The target is the hydrogenase maturation nickel metallochaperone HypA.

Target sequence: MHEMAIVNNLLNECEKIAKQKNAKKINAVYVSLGRLSGVEEHYFKEAFNAFVQDENSIYYKAKLYVSVCELELFCFDCAKNCIQEKNEFICKHCSSVNVKVLKGDEMLLNSIELDV

Starting binder sequence: NTRRIIIDFDRYSLAGTPVARAMTQYNVASAMYESLLAIEARDGALTPRDQAAKDALGAEMEEYARQIQ

The two are predicted to dock like this:
Amino acid sequence: MHEMAIVNNLLNECEKIAKQKNAKKINAVYVSLGRLSGVEEHYFKEAFNAFVQDENSIYYKAKLYVSVCELELFCFDCAKNCIQEKNEFICKHCSSVNVKVLKGDEMLLNSIELDV
Amino acid sequence: NTRRIIIDFDRYSLAGTPVARAMTQYNVASAMYESLLAIEARDGALTPRDQAAKDALGAEMEEYARQIQ
């Protein structure tokens, strides 16, 4: 449901950029999904694959490449960065919960490949 | 003439709708809240600072849940 809307917006933005470059085709789209983004990778890929079946679209048969971003925290109590293997907001150095998210909550468009 | 180019972006967010942003905010707040629950269960209580953080997160989660509805 929301993956369909996110992918639709993604492809609309990619199309706008492609048109600005006078591109003929979008070949590939590269995205990052954080562990805490709220977007499930499997459903995101399914939605993307459905949209790129439109033979009349500039993104027909475009490929999707997904990178998953791990949770990274900054601890205010010990001033250290932590890359977490689990979605736990506990500093692995000092066990403090006084932390903030540095990475792992994002949904980013990293790059697109075009035929111009 | 056709040529292939790659365009790179610097932190271009895909969370362009209010609902998508609220879902992400809820998931972060929920994970932080669960971490505080785990500490509370382990120690029997939270420090005043951590209790205040837990209460604030609970309020934030209620707000984000309304935005998702």

None of these binders was made or tested; their structures and binding effects are all predictions.

The first mutant has isoleucine in place of Thr24 and threonine in place of Ser35, both in the binder's first helix. In the starting design, our initial reference, Thr24 hydrogen-bonds to the backbone of target Ser37, and Ser35 to that of target Phe89. The predicted verdict is a gain, and this mutant becomes the reference. Ile24 gives up its hydrogen bond, while Thr35 keeps its own and also touches target Ile90. Threonine's extra methyl may help, but the two mutations cannot be credited separately.

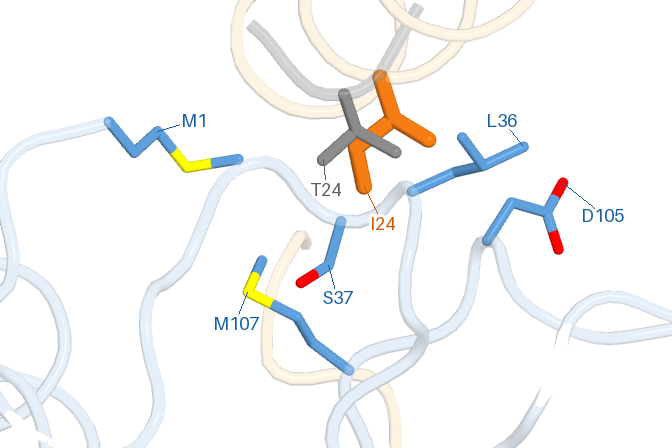
Isoleucine (orange) in place of Thr24 (gray), with target residues in blue, including Ser37, Asp105 and Met107. Each close-up shows one of several predicted models, with close polar atoms joined by dashes; a bond that most other predictions lack is treated as absent in the text.

Next comes leucine in place of Ala53, a second-helix residue with no lasting target contact. Our model suggests that recognition is essentially unaffected, so the reference stays. Leu53 reaches target Val97, but that hydrophobic contact apparently adds little.

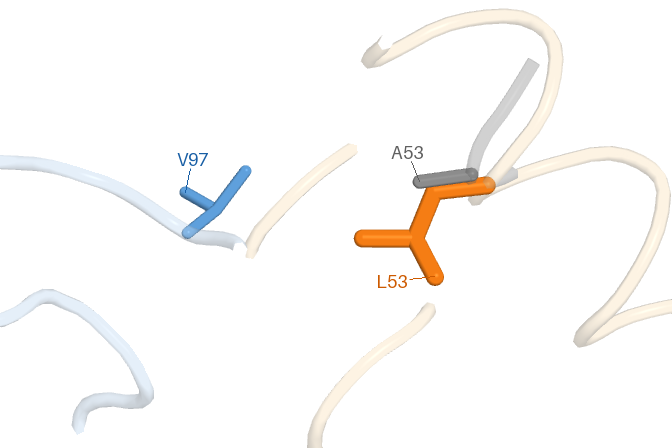
Leucine in place of Ala53, with target Val97.

Aspartate in place of Thr2 is paired with histidine in place of Asp8. Thr2, in the binder's opening loop, rests against target Lys24; Asp8, on its strand, grazes target Asn110 and Ser111. The pair yields a binder predicted to be about equivalent to the reference and is set aside. His8 settles against Ser111, while Asp2 lies near the like-charged target Asp115. The effects may be small or may cancel.

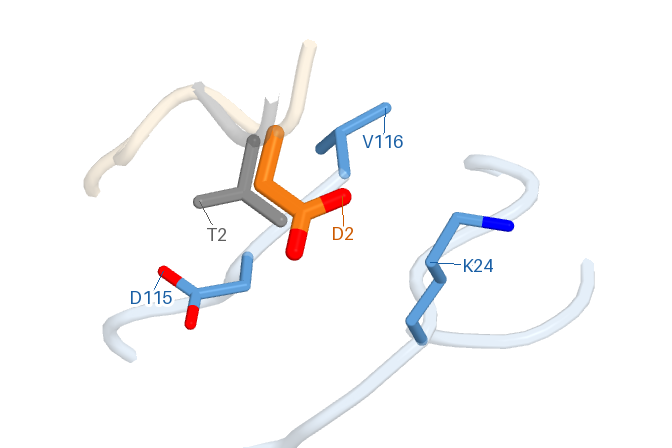
Aspartate in place of Thr2, with target Lys24, Asp115 and Val116.

Now consider histidine in place of Met32, which lies against target Phe89 from the first helix. Carrying it, the binder forms a far stronger predicted interaction and becomes the reference. His32 keeps the Phe89 contact and hydrogen-bonds to the backbone of target Val97, and binder Val28 also meets Phe89. Histidine probably suits this spot because its ring can both pack against an aromatic neighbor and donate a hydrogen bond.

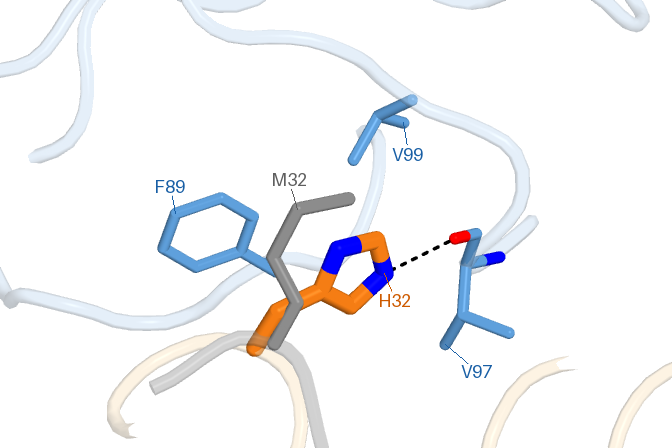
Histidine in place of Met32, with target Phe89, Val97 and Val99.

The loop after the binder's strand receives valine in place of Leu14 and glycine in place of Ala15. Leu14 nestles among target Leu10, Met107, Leu108 and Leu109, while Ala15 only brushes Met107. The prediction marks this as probably a worse binder, and it is dropped. Val14 keeps a backbone hydrogen bond to Met107 but loses Leu108 and Leu109. Shorter reach is a plausible cause, though glycine's flexibility could contribute.

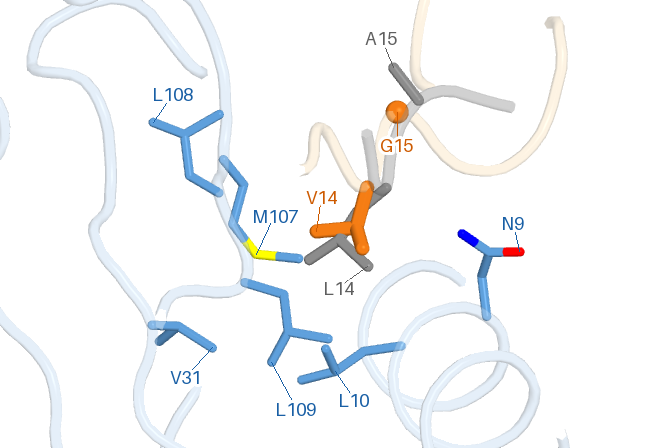
Valine in place of Leu14 and glycine in place of Ala15, with target Leu10, Met107, Leu108 and Leu109.

On the strand, histidine in place of Arg4 comes with asparagine in place of Ile6. Both original residues touch target Glu113, the arginine through a salt bridge. Were the binder to adopt them, we would expect little change in binding, so the reference stands. His4 hydrogen-bonds to target Asp115, perhaps offsetting the lost bridge, and Asn6 makes only glancing contact.

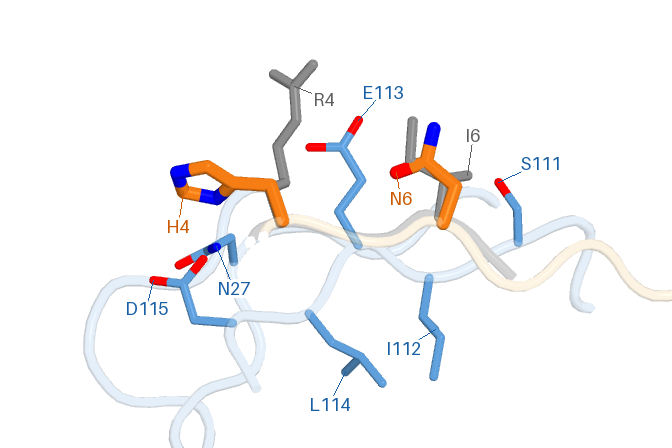
Histidine in place of Arg4 and asparagine in place of Ile6, with target Glu113 and Asp115.

Another mutant puts leucine in place of both Ile7 and Ile39. On the strand, Ile7 touches target Lys21, Ile112 and Leu114; in the first helix, Ile39 touches target Ile90. The computed verdict is neutral, and neither is kept. Leu7 preserves its contacts, including backbone pairing with Ile112, and Leu39 moves to target Val97. Both sites seem to tolerate a similar hydrophobic side chain.

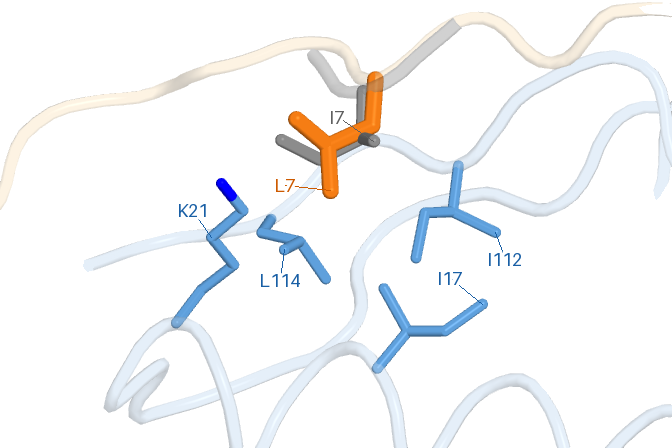
Leucine in place of Ile7, with target Ile17, Lys21, Ile112 and Leu114.

Serine in place of Ala15 is combined with arginine in place of Leu36. The loop alanine skims target Met107, and the helical leucine sits on target Val97. Our model suggests that the pair hinders recognition, so it is discarded. Ser15 gains a hydrogen bond to the Met107 backbone and Arg36 still touches Val97, but binder His32 loses its bond to Val97, and binder Val28 leaves target Leu36 and Phe89. A charged side chain may unsettle this helix face, though serine's part is not separated.

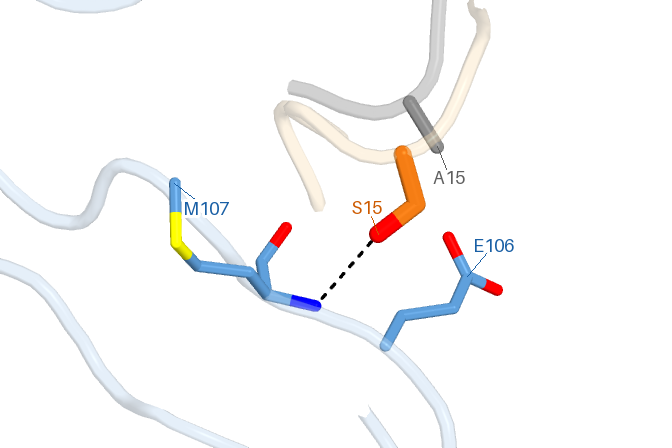
Serine in place of Ala15, with target Glu106 and Met107.

Next are asparagine in place of Phe9 and glutamine in place of Arg49. From the strand, Phe9 contacts target Ile17 and Leu109 through Ile112; from the second helix, Arg49 forms a salt bridge with target Asp77. Together they yield a looser predicted binder and are not kept. Asn9 trades the ring's packing for a hydrogen bond to the Leu109 backbone, the strand pairing slips, and the salt bridge disappears. Either mutation could be responsible.

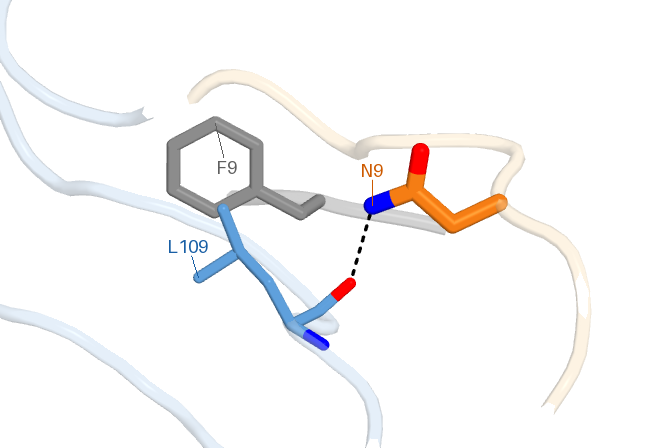
Asparagine in place of Phe9, with target Leu109 and the reference overlaid on the mutant.

Glutamate in place of Asp8 accompanies histidine in place of Tyr12. Asp8 hardly engages the target, whereas the loop residue Tyr12 hydrogen-bonds to target Glu13 and holds target Leu109 through packing and backbone pairing. With both, the modelled interaction roughly matches that of the reference, which stays. Glu8 remains peripheral, and His12 keeps Leu109 but loses Glu13, suggesting that this side-chain hydrogen bond is dispensable.

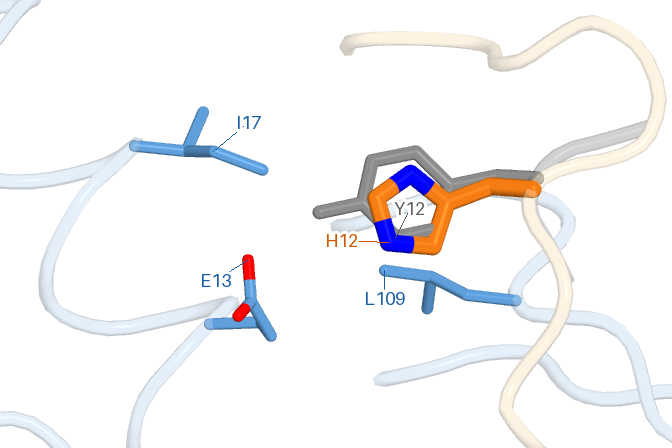
Histidine in place of Tyr12, with target Glu13, Ile17 and Leu109.

Now take isoleucine in place of Thr2 and tyrosine in place of Leu36. In the current reference, these binder residues touch target Asp115 and Val97, respectively. The prediction reads as probably a better binder, and it becomes the reference. Ile2 still touches Asp115, while Tyr36 finds no stable partner, so the local contacts do not explain the gain. A subtle resettling might: binder Tyr12, Thr17 and Ala20 pick up target Ile17, Asn9 and Met107, although binder Ile24 and Val28 lose contacts.

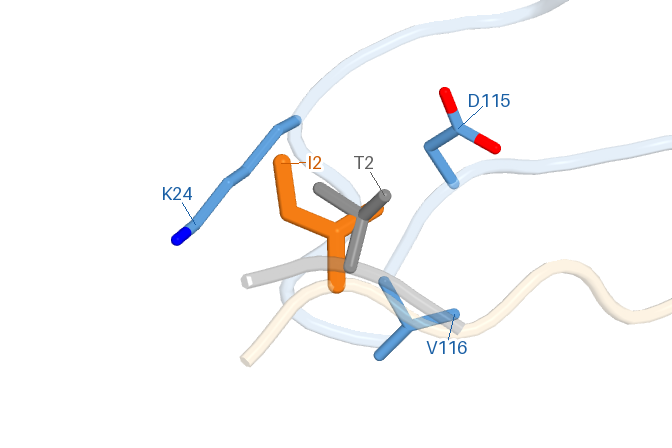
Isoleucine in place of Thr2, with target Lys24, Asp115 and Val116.

Lysine in place of Arg11 alters a loop residue that leans on target Leu108. Were the binder to take it on, predicted binding would hardly change, so arginine stays. Lys11 only grazes Leu108, suggesting that this contact matters little.

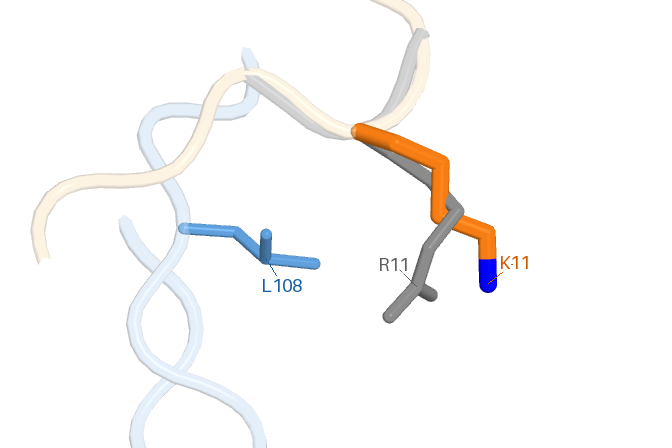
Lysine in place of Arg11, with target Leu108.

The same loop next takes phenylalanine in place of Tyr12 and lysine in place of Leu14. Tyr12 touches target Glu13, Ile17 and Leu109, and Leu14 covers the patch around target Leu10 and Met107. The predicted verdict is a large loss, and the reference stands. Lys14 makes no lasting contact, Phe12 moves onto the vacated patch, and the strand pairing slips. The cost of burying a charge among hydrophobic residues is a likely cause.

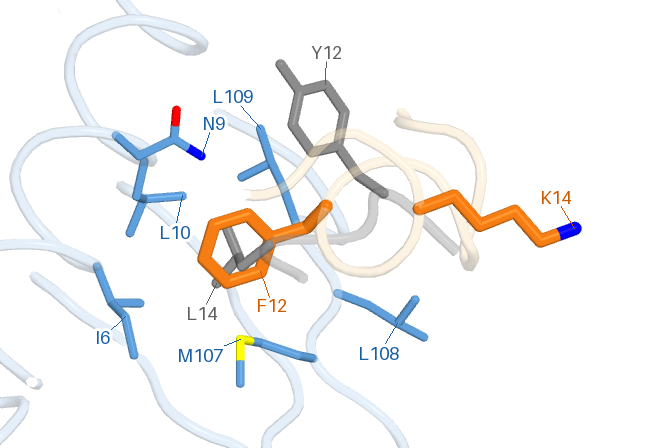
Phenylalanine in place of Tyr12 and lysine in place of Leu14, with target Leu10, Met107 and Leu109 and the reference overlaid on the mutant.

Serine in place of Phe9 changes the strand residue lying against target Ile17 and Leu109 through Ile112. Our model suggests that this greatly hinders recognition, and phenylalanine is retained. Ser9 holds neither the packing nor the backbone bond to target Asn110, and binder Arg3 and Arg4 lose contacts with target Val116 and Glu113. The ring probably anchors the whole strand.

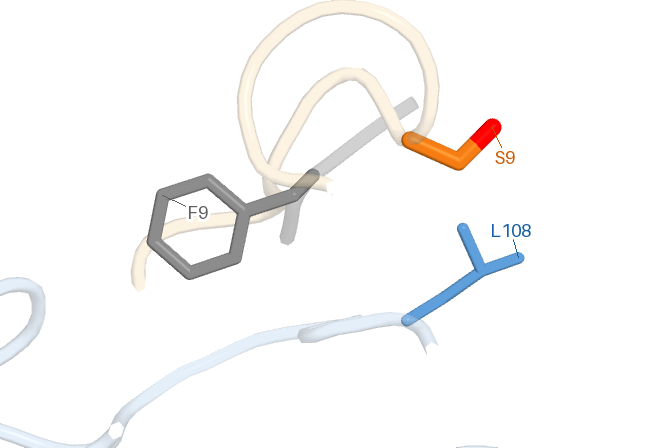
Serine in place of Phe9, with target Leu108 and the reference overlaid on the mutant.

Phenylalanine in place of Tyr12 now appears alone, removing the hydroxyl from a residue that hydrogen-bonds to target Glu13. It yields a binder predicted to be on a par with the reference, which is unchanged. Phe12 loses that bond but still touches Glu13 and target Leu109. This points to Lys14 as the main cause of the earlier pair's loss.

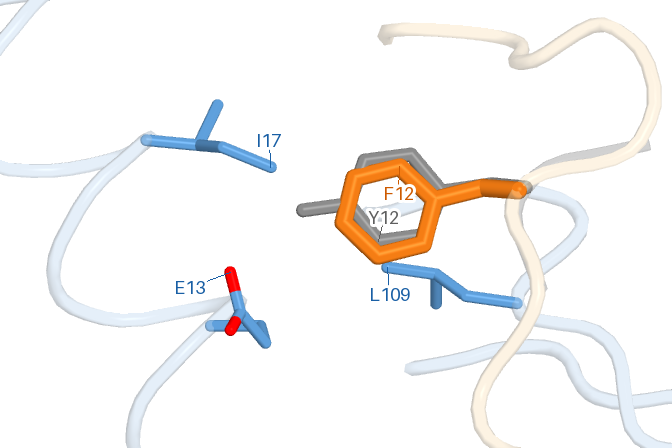
Phenylalanine in place of Tyr12, with target Glu13, Ile17 and Leu109.

Glycine in place of Leu14 comes with valine in place of Thr17. These loop residues touch the target's Leu10 and Met107 patch and its Asn9, respectively. Carrying both, the binder forms a far weaker predicted interaction, and they are dropped. Val17 keeps Asn9, but Gly14 disengages, the binder shifts, and its strand loses backbone bonds to target Ile112 and Leu114. The missing leucine side chain is the likelier cause.

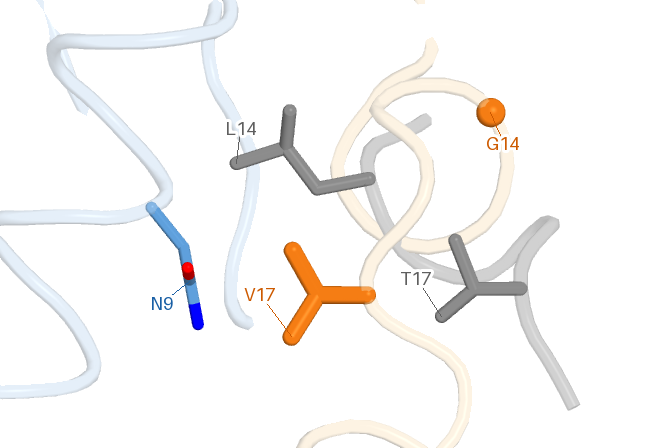
Glycine in place of Leu14 and valine in place of Thr17, with target Asn9 and the reference overlaid on the mutant.

Arginine in place of both Ile2 and Ile6 changes binder residues that touch target Asp115 and Glu113, respectively. The prediction flags this as probably a much worse binder, so it is not kept. Arg2 moves beside target Lys24, Arg6 touches Glu113 and hydrogen-bonds to target Ser111, and binder Arg4 loses its salt bridge to Glu113. Crowded positive charge may be to blame, though neither mutation is isolated.

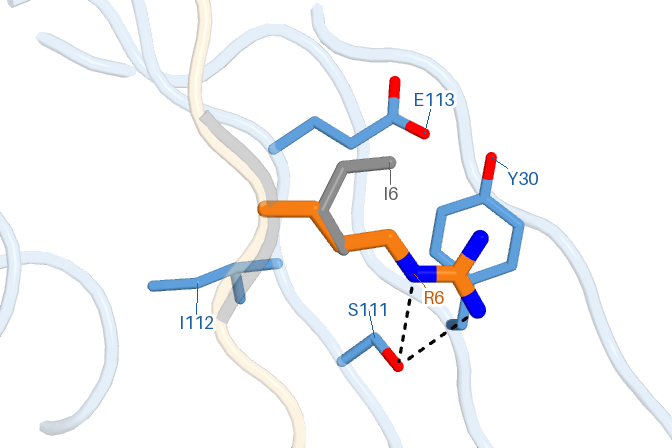
Arginine in place of Ile6, with target Tyr30, Ser111, Ile112 and Glu113.

The best design overall carries Ile2, Ile24, His32, Thr35 and Tyr36. It is predicted to bind far better than the start, with a confidently modelled interface.

Final binder sequence: NIRRIIIDFDRYSLAGTPVARAMIQYNVASAHYETYLAIEARDGALTPRDQAAKDALGAEMEEYARQIQ

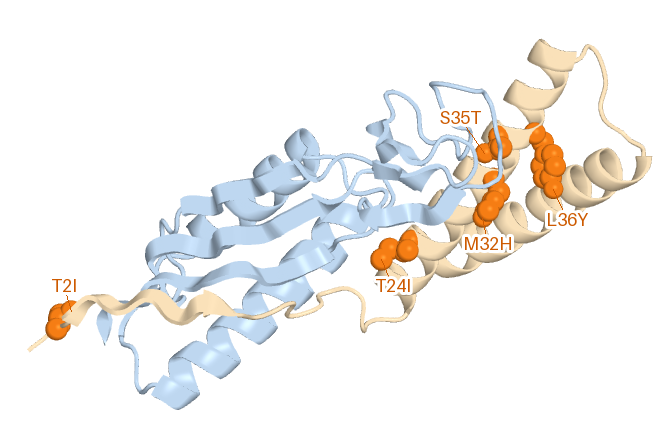
The final complex, with the target pale blue, the binder pale orange and side chains that differ from the start as orange spheres.

The predictions favor a binder whose strand pairs with the target backbone from Asn110 to Val116, secured by two hydrophobic anchors: a large ring at binder position 9, against target Ile17 and Ile112, and leucine at position 14, against target Leu10 and Met107 through Leu109. Binder position 7 accepts isoleucine or leucine, and position 12 accepts tyrosine, phenylalanine or histidine.

Along the first helix, they favor histidine at position 32 against target Phe89, the only gain traced to a single mutation, although its hydrogen bond to target Val97 is absent from the final model. Ile24 with Thr35, and Ile2 with Tyr36, are supported only as pairs. The predictions argue against small polar residues at position 9 and against shortening or charging position 14. More tentatively, they disfavor arginine at position 36, or at positions 2 and 6 together, even with acidic target residues near that pair.